# Shaping a minibinder for a plant methyltransferase

The starting design is a helical minibinder of 75 residues, set against an S-adenosyl-L-methionine-dependent methyltransferase from flowering plants (Mesangiospermae). All structures and binding outcomes described here are computed predictions, and none comes from an experiment.

Target sequence: MTSSAVVRATMGGDDDPLAAAINRASLRLQETLAPEPLFHDPYAGCFVDSQVQKKMNQDPLPTTSTSHYCLATKFIDDKLFSVVNHIDGVRQIVLLTDGMETRHYRLKWPNSSIIFDVSPERIFRTAAQNLRGVGAKIPKSCLLVHVPSESSDLQEILCRKGFNGNRPSIWALQGLPMMTLASFIDVLVTVSSLATKGCFFVGELPAWLAETEVVIKGLEQPDTRRWIDKLFLSNGFRVDMISYDEVAKDVCRNPPSGDCTHILFVAEQLRLSDVQMESWRREFQRVEEEGDEEGFEEL

Starting binder: MTDDEKYDKLVERGEKLRKKRRRLEKEGKLTPELREKFEDRLIKVDAKMMYYLAKENGPEFANKTFGIDPRFFKD

Folding the sequences together gives this model.
């Protein structure tokens, strides 16, 4: 196994969530030490063994080389920044993560932001101790709330801890351990039920989730893009799936070698005004009466 | 074409529209007027996709998920 052992040994496997989180932190540290990094994580080093850090400093990665994970991290960072700064009123951020999340400290959040860290409690507690040791602090104008990912009722706990569905939100999924089809559907249902004002949902998820559906329900073949589109729309989301090649090109990096086992997505919860609902009713009625219409113009 | 095939074409149509919108936004060419035109087109694609999902899953699903009156479908 090569220097990519982090991906092969731990990224897709939730056999050891702590080791996987440390490996992700190592990738963020490696990227930070690169000559022209995609992002700066001044805190990732507090999770990485000192001998591993010494080795990274002696043998830094080339500027044009990056992993799928670092591309996803840059993409998600940029989307989080864009939404909280350009979409009016988005001040609730829910991070579904591995417990070694540093975005609360390293990203610049608007005043009055509330950040919910949904992650394994044991990993979060250990990580918080390390982060305090290096002086990481949330800005006084912001609030950080931990929610154990092990919780039996995520919706109830988020509401009890101050999540307000009558205000806009953004949710990000990266590195949450023990992801199964059932747990991902639980997340979608939770987001759809809680965010009555609407939300954005961004992240990466394992492509093999569609294969789990085939095995359980005996479906003949998974068209991964169609399956994901149906899953999101069935929960009220319009989803856009973004290729890692597109992200790599946008940041002037070579596409990572090897098969990508994850899918990048940006989803927007459909919350329509009365006028838009009436437009949909008319269009839906026309489809029923006239059949499939081929009058869509390309822009 | 089957309903599944019609749904797949709509997925492709929506993906094409969103990809064009992303490209224009990156180039700084996505005006508020053009953004509204993209949204109007995407809403129509969404409505057709919702129709096929509602047909597949029934009127209770359509009402719960999309807010569509169940009587619209005729049991």
């Amino acid at each position: 196994m090569t220097s990519s052992a982090v991906v092969r040994a731990t990224m897709g496997g939730d056999d050891d969530p702590l080791a996987a989180a440390i490996n992700r932190a190592s990738l963020r540290l490696q990227e930070t030490l690169a000559p022209e990094p995609l992002f700066h994580d001044p805190y990732a080093g507090c999770f990485v063994d000192s001998q591993v850090q010494k080795k990274m400093n002696q043998d830094p990665l080339p500027t044009t080389s990056t992993s799928h994970y670092c591309l996803a991290t840059k993409f998600i960072d940029d989307k989080l920044f864009s939404v909280v700064n350009h979409i009016d009123g988005v001040r609730q951020i829910v991070l579904l993560t591995d417990g070694m999340e540093t975005r609360h400290y390293r990203l610049k959040w608007p005043n009055s932001s509330i950040i919910f860290d949904v992650s394994p409690e044991r990993i979060f507690r250990t990580a918080a101790q390390n982060l305090r040791g290096v002086g990481a602090k949330i800005p006084k104008s912001c609030l950080l709330v931990h929610v154990p990912s092990e919780s039996s009722d995520l919706q109830e706990i988020l509401c009890r801890k101050g999540f307000n569905g009558n205000r806009p939100s953004i949710w990000a999924l990266q590195g949450l351990p023990m992801m199964t089809l059932a747990s991902f559907i639980d997340v979608l249902v939770t987001v759809s039920s809680l965010a009555t004002k609407g939300c954005f949902f961004v992240g990466e998820l394992p492509a093999w989730l569609a294969e789990t559906e085939v095995v359980i329900k005996g479906l003949e073949q998974p068209d991964t893009r169609r399956w994901i589109d149906k899953l999101f729309l069935s929960n009220g989301f319009r989803v856009d799936m973004i290729s890692y090649d597109e992200v790599a090109k946008d940041v002037c990096r070579n596409p990572p070698s090897g098969d990508c086992t994850h899918i990048l997505f940006v989803a927007e919860q459909l919350r329509l005004s009365d006028v838009q609902m009436e437009s949909w009713r008319r269009e839906f009625q026309r489809v029923e009466e006239e059949g499939d219409e081929e009058g869509f113009e390309e822009l | 074409m089957t309903d599944d095939e019609k749904y797949d074409k709509l997925v492709e149509r929506g993906e094409k529209l969103r990809k064009k919108r992303r490209r224009l936004e990156k180039e700084g060419k996505l005006t508020p007027e053009l953004r509204e035109k993209f949204e109007d087109r995407l809403i129509k694609v969404d409505a057709k996709m919702m129709y096929y999902l509602a047909k597949e899953n029934g009127p209770e699903f359509a009402n719960k998920t999309f807010g569509i009156d169940p009587r619209f479908f005729k049991d």

Binder helix 1 forms salt bridges with target residues including R226, D240 and E246. Helix 2 lies across the target's L233, W280 and F296, while the binder's later segments reach S234 and F284. Throughout, positions up to 75 belong to the binder and those above 200 to the target.

Each candidate is made from the parent sequence, meaning the best design so far. Its substitutions carry forward only if they improve the prediction.

## The surface around target L233 and F284

How does K20→R + L53→F + F72→A alter recognition of the target? In the parent sequence, K20 pairs with E298 and hydrogen-bonds to the L299 backbone, L53 rests on K230 and L233, and F72 meets F284 and Q285.

Predicted recognition worsens. F53 adds contact with S234, but R20 only grazes L299 and A72 has no lasting partner. The losses at positions 20 and 72 may outweigh the added packing.

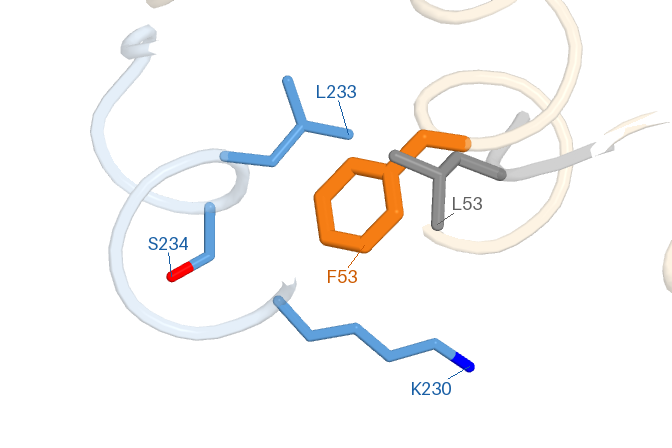
L53→F is shown beside target K230, L233 and S234, with the old side chain gray, the new one orange and target residues blue. Throughout, dashed lines are the polar contacts of just the one model drawn; a bond that most other predictions lack is treated as absent in the text.

Would M50→L + L53→K help or hurt the interaction? M50 lies against L233 and W280, and L53 against K230 and L233.

It is predicted to hurt. L50 meets L270 and F284 instead, and K53 keeps only L233. Placing a lysine near the target's positive K230 may be unfavorable, though the shifted packing at position 50 could also contribute.

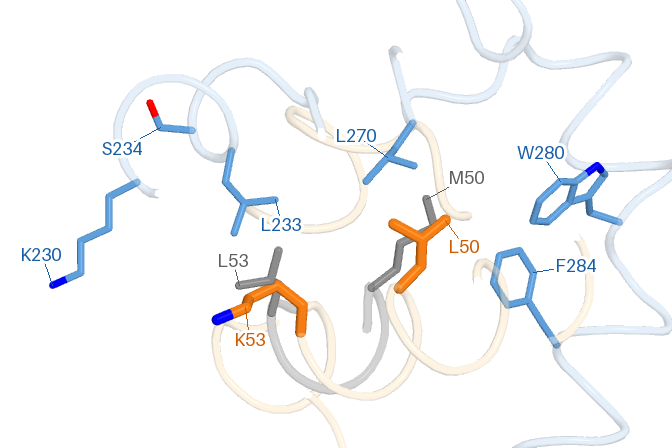
M50→L + L53→K is shown with target K230, L233, L270, W280 and F284.

Does P70→A strengthen or weaken the complex? P70, in helix 4, makes no sustained contact with the target.

It does neither in the model. A70 also stays clear of the target, which probably explains why the exchange matters so little.

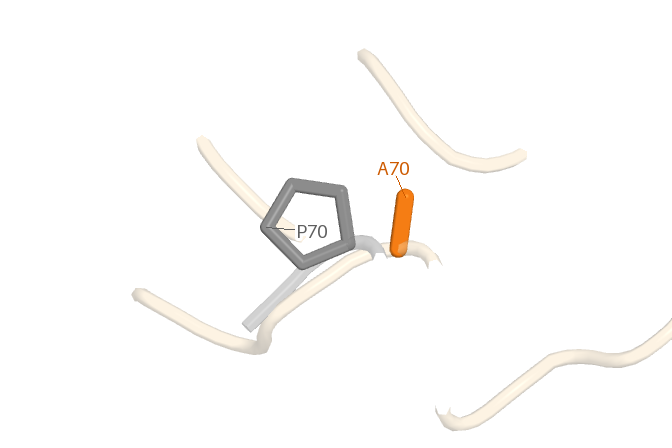
P70→A is shown with no target residue near enough to draw.

Does V11→A + M50→E + D69→N loosen the binder's hold? V11 sits against D229, M50 contacts L233 and W280, and the loop residue D69 brushes R281.

Yes, the predicted hold is much weaker, and the binder shifts on the target. All the new side chains make only glancing contacts. A plausible cause is the charged E50 in a hydrophobic patch, although its effect is not isolated.

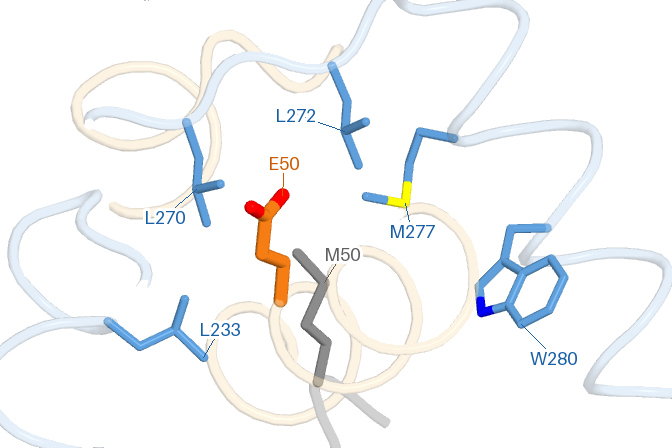
M50→E is shown among target L233, L270, L272, M277 and W280.

## The target's tail, W280 helix and charged patches

How does L17→Q + R41→Q + I43→F change recognition? L17 grazes L299, R41 forms a salt bridge with E297, and I43 leans on W280.

Predicted recognition improves, and this candidate becomes the parent sequence. Q41 lies along F296, E297 and L299 in the target's tail and hydrogen-bonds to the E297 backbone. F43 spreads over Q276, S279 and W280, while Q17 has no stable contact. The broader aromatic surface, the backbone bond or both may account for the gain.

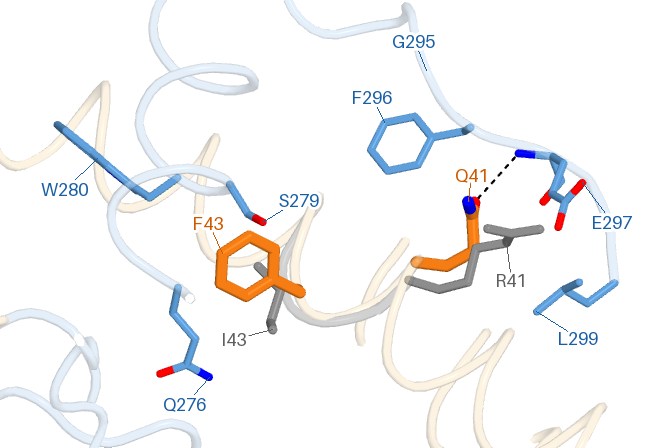
R41→Q + I43→F is shown with target Q276, S279, W280, F296, E297 and L299.

Would R22→Q help or hurt the interaction? R22, on helix 1, forms salt bridges with D240 and E246 and rests against I242.

It hurts, according to the prediction. Q22 keeps none of these contacts. As the only substitution, it suggests that this acidic patch favors a long, positive side chain over a shorter, neutral amide.

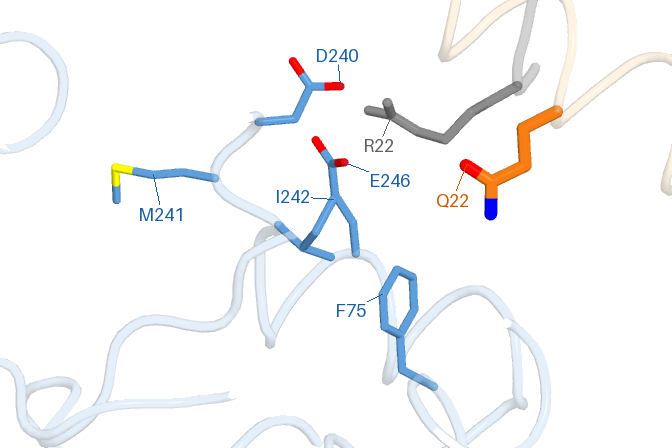
R22→Q is shown near target D240, M241, I242 and E246.

Does D4→E strengthen or weaken the complex? In the current parent sequence, D4, near the start of helix 1, only skims K230.

It strengthens the modelled complex, and E4 is carried forward. E4 itself has no steady partner on the target. A hydrogen bond appears elsewhere, between Q41 and the G295 backbone, but the local contacts do not explain the gain.

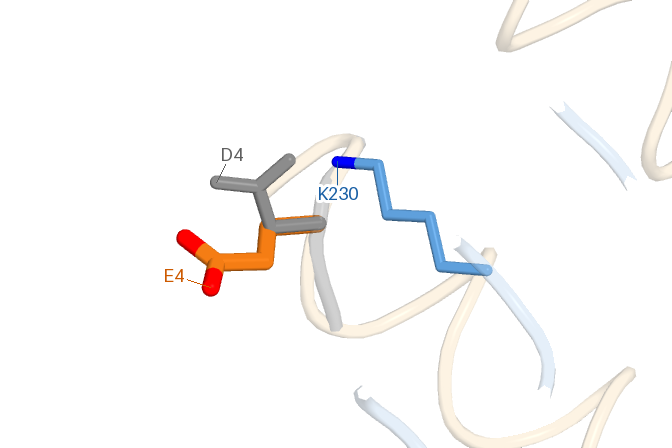
D4→E is shown beside target K230.

Does M50→V + F66→Y reduce the binder's hold? M50 now lies against L270 and W280, while F66, on helix 3, touches L233.

No, the predicted hold becomes firmer, and both substitutions join the parent sequence. V50 fits against L233 and W280. Y66 hydrogen-bonds to the L233 backbone and contacts G236, L270 and W280. Tyrosine's hydroxyl may anchor the ring while the compact valine leaves it room, but neither can be credited alone.

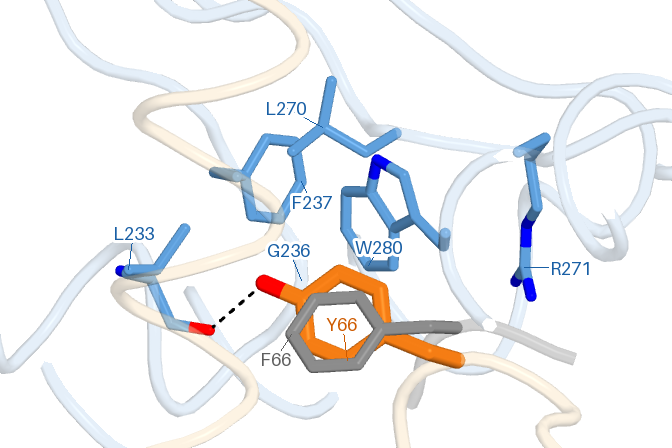
F66→Y is shown with target L233, G236, L270 and W280.

## Along binder helices 1 and 2

How does K26→N + F38→N + A47→E affect recognition? K26 pairs with E246 and D250, F38 rests on L299, and A47 sits against W280 and E283.

Predicted recognition worsens sharply. N26 loses the salt bridges, N38 still touches L299, and E47 hydrogen-bonds to S279 while staying against W280. Lost charge pairing and a larger, acidic residue near E283 are both plausible costs.

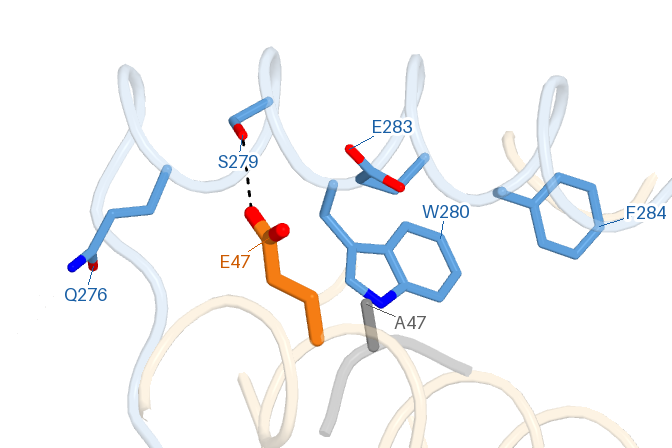
A47→E is shown against target S279, W280 and E283.

Would R13→L help or hurt the interaction? R13 lies against F296 in the target's tail.

Neither, really, in the prediction. L13 touches the same ring, suggesting that this contact relies on the side chain's hydrocarbon portion more than its charge. The parent sequence keeps R13.

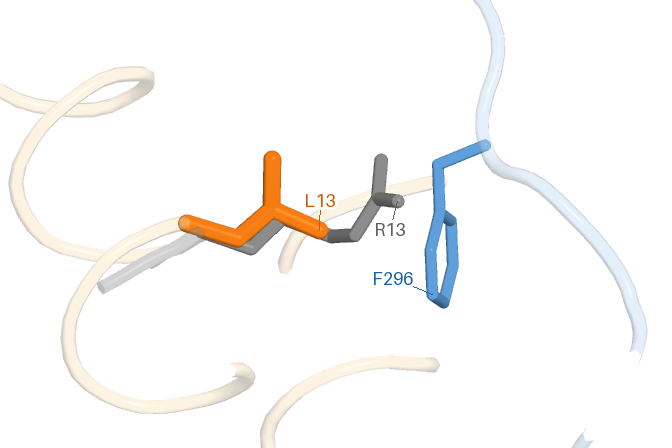
R13→L is shown beside target F296.

Does K6→R + K48→R strengthen or weaken the complex? K6 touches D292, while K48 pairs with E283 and lies along V287, D292 and F296.

It does neither to the computed complex, so both lysines stay. R6 gains a salt bridge with D292, and R48 adds hydrogen bonds to the D292 and E294 backbone. However, R48 also approaches the positive R286, which may offset these gains.

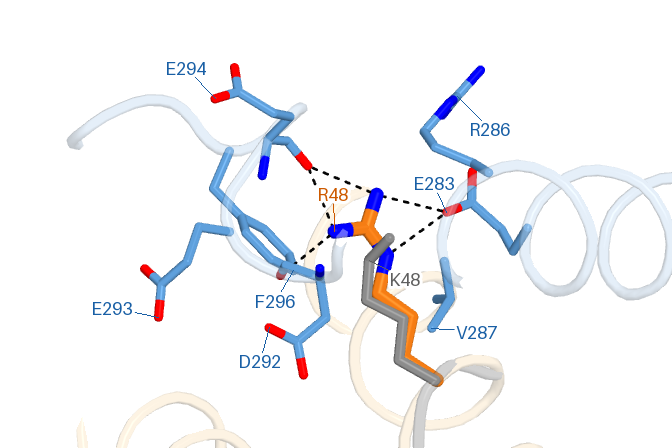
K48→R is shown among target E283, R286, V287, D292, E294 and F296.

Does F38→Y + F43→A loosen the hold on the target? F38 contacts L299, and F43 covers Q276, S279 and W280.

Yes, the predicted hold is greatly reduced. Y38 still meets L299, whereas A43 scarcely reaches W280. Losing the ring at position 43 is the likelier cause, though the two substitutions are not tested separately.

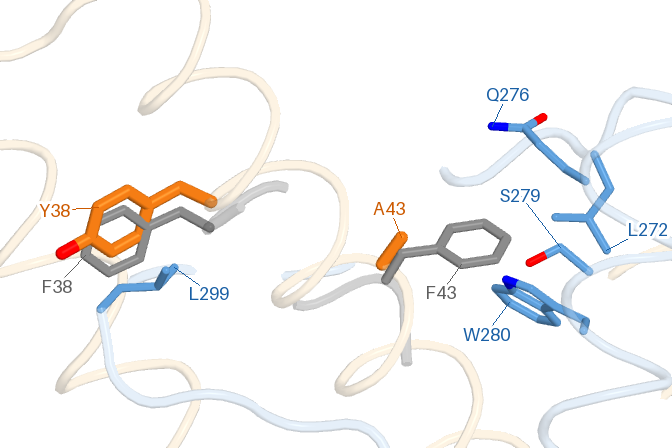
F38→Y + F43→A is shown with target Q276, S279, W280 and L299.

## Around target M277, W280 and E283

How does I68→V alter recognition? I68, in the loop after helix 3, touches M277, W280 and F284.

Predicted recognition is essentially unchanged, and I68 stays. The shorter valine keeps M277 and W280 but loses F284, so that particular contact appears dispensable.

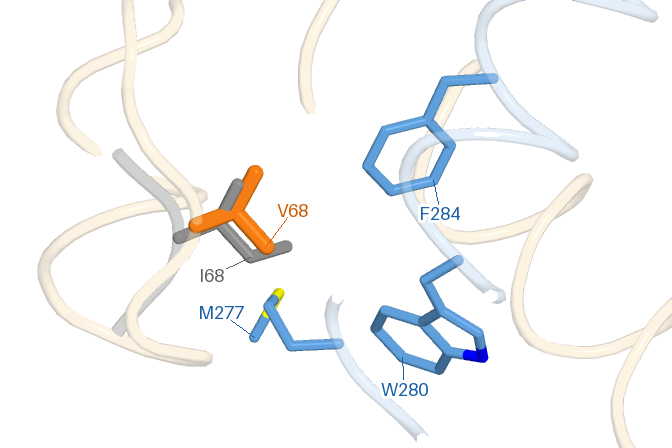
I68→V is shown beside target M277, W280 and F284.

Would A47→N + G67→V help or hurt the interaction? A47 nestles against W280 and E283, and the loop residue G67 brushes M277.

It is predicted to hurt badly. The binder cannot be placed reliably, so there are no new contacts to interpret. Asparagine may crowd the target helix, or valine may strain a loop that relies on glycine's flexibility.

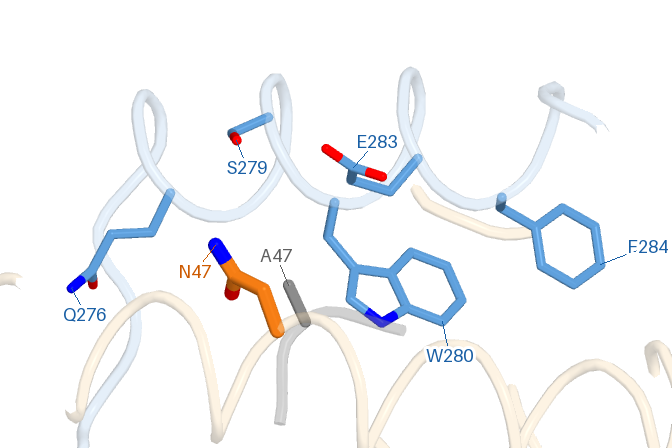
A47→N is shown with target S279, W280 and E283.

Does E15→D + K37→F + A47→E strengthen or weaken the complex? E15 pairs with R225, K37 pairs with E297 and touches L299, and A47 meets W280 and E283.

It greatly weakens the modelled complex. D15 keeps its salt bridge, while F37 touches E297 and L299 without charge pairing. E47 hydrogen-bonds to S279 but sits close to the negative E283. Every candidate that enlarges position 47 fares much worse, suggesting limited room there, although each also carries other substitutions.

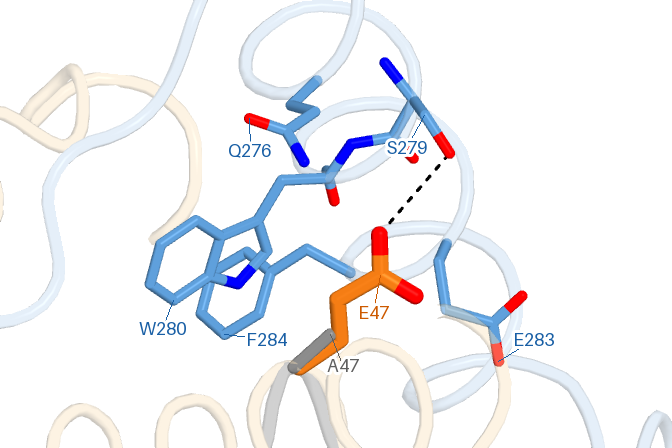
A47→E is shown near target Q276, S279, W280, E283 and F284.

Does I68→F + F73→I + D75→N reduce the binder's hold? I68 contacts M277, W280 and F284, F73 rests on F284, and the terminal D75 has no regular partner.

No, the predicted hold is about the same, and the parent sequence stands. F68 and I73 keep the same partners, and N75 remains free. This edge seems to accept hydrophobic side chains of different shapes.

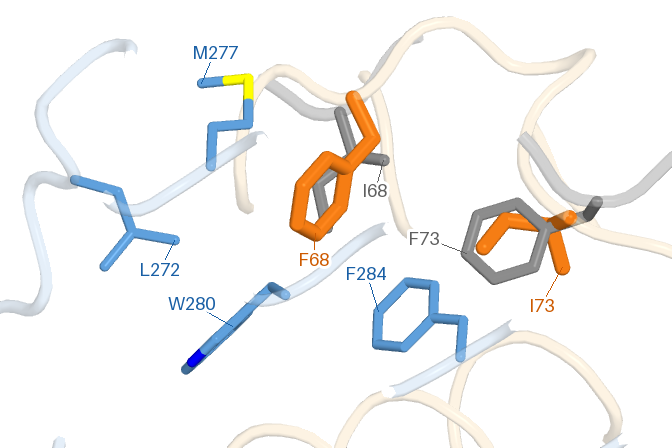
I68→F + F73→I is shown with target L272, M277, W280 and F284.

How does Q41→R + K48→R + Y66→L change recognition? Q41 lies along the tail and bonds to the E297 backbone, and K48 pairs with E283. Y66 bonds to the L233 backbone and touches G236, L270 and W280.

Predicted recognition becomes far worse. R41 preserves glutamine's contacts, and R48 adds backbone bonds near R286, as it does in the earlier, neutral candidate. L66 loses both the hydrogen bond and the W280 contact, making it the leading suspect.

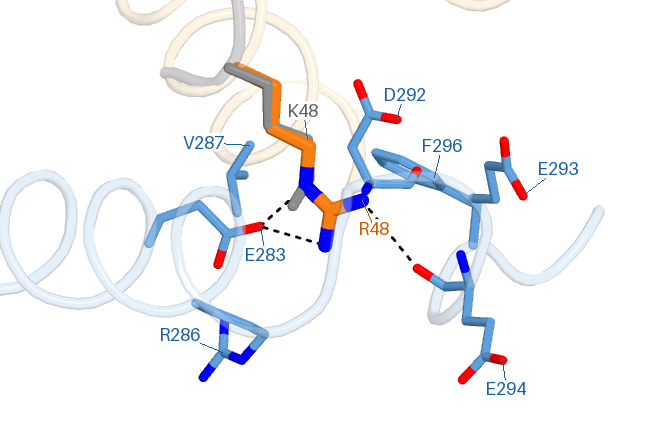
K48→R is shown beside target E283, R286, D292, E294 and F296.

## The interface as a whole

The best design carries D4→E + L17→Q + R41→Q + I43→F + M50→V + F66→Y. It is predicted to bind far better than the starting design, and its interface is modelled with confidence.

Final binder: MTDEEKYDKLVERGEKQRKKRRRLEKEGKLTPELREKFEDQLFKVDAKMVYYLAKENGPEFANKTYGIDPRFFKD

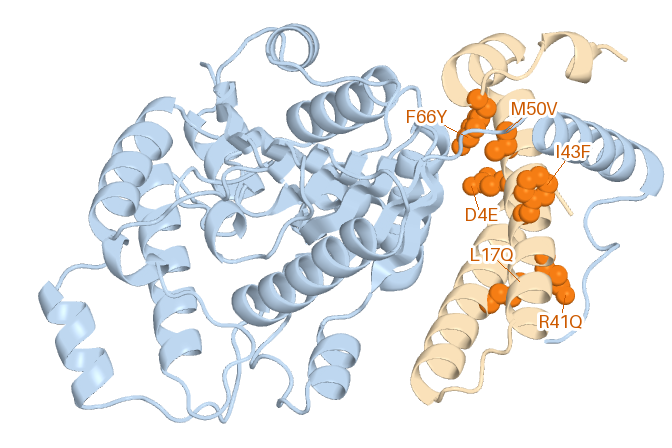
The final complex is shown with the target pale blue, the binder pale orange and side chains that differ from the start as orange spheres.

Around target L233, L270 and W280, the predictions favor close hydrophobic packing: an aromatic ring at binder position 43, a small alanine at 47, a compact valine at 50, and a tyrosine at 66 that can also bond to the backbone. Leucine appears to suit position 53, and glutamine at 41 fits the target's tail. These preferences are inferred from substitutions made in groups.

At the acidic patch of target D240, E246 and D250, the predictions favor positive side chains, most clearly binder R22 and probably K26. They also prefer glutamate to aspartate at position 4, for no evident reason. Positions 13, 68, 70 and 73 tolerate the hydrophobic alternatives tried.

The predictions argue against enlarging position 47, putting charge at 50 or 53, neutralizing R22, or removing the rings at 43 and 66. Extra hydrogen bonds alone do not ensure better predicted binding, particularly when they bring like charges together.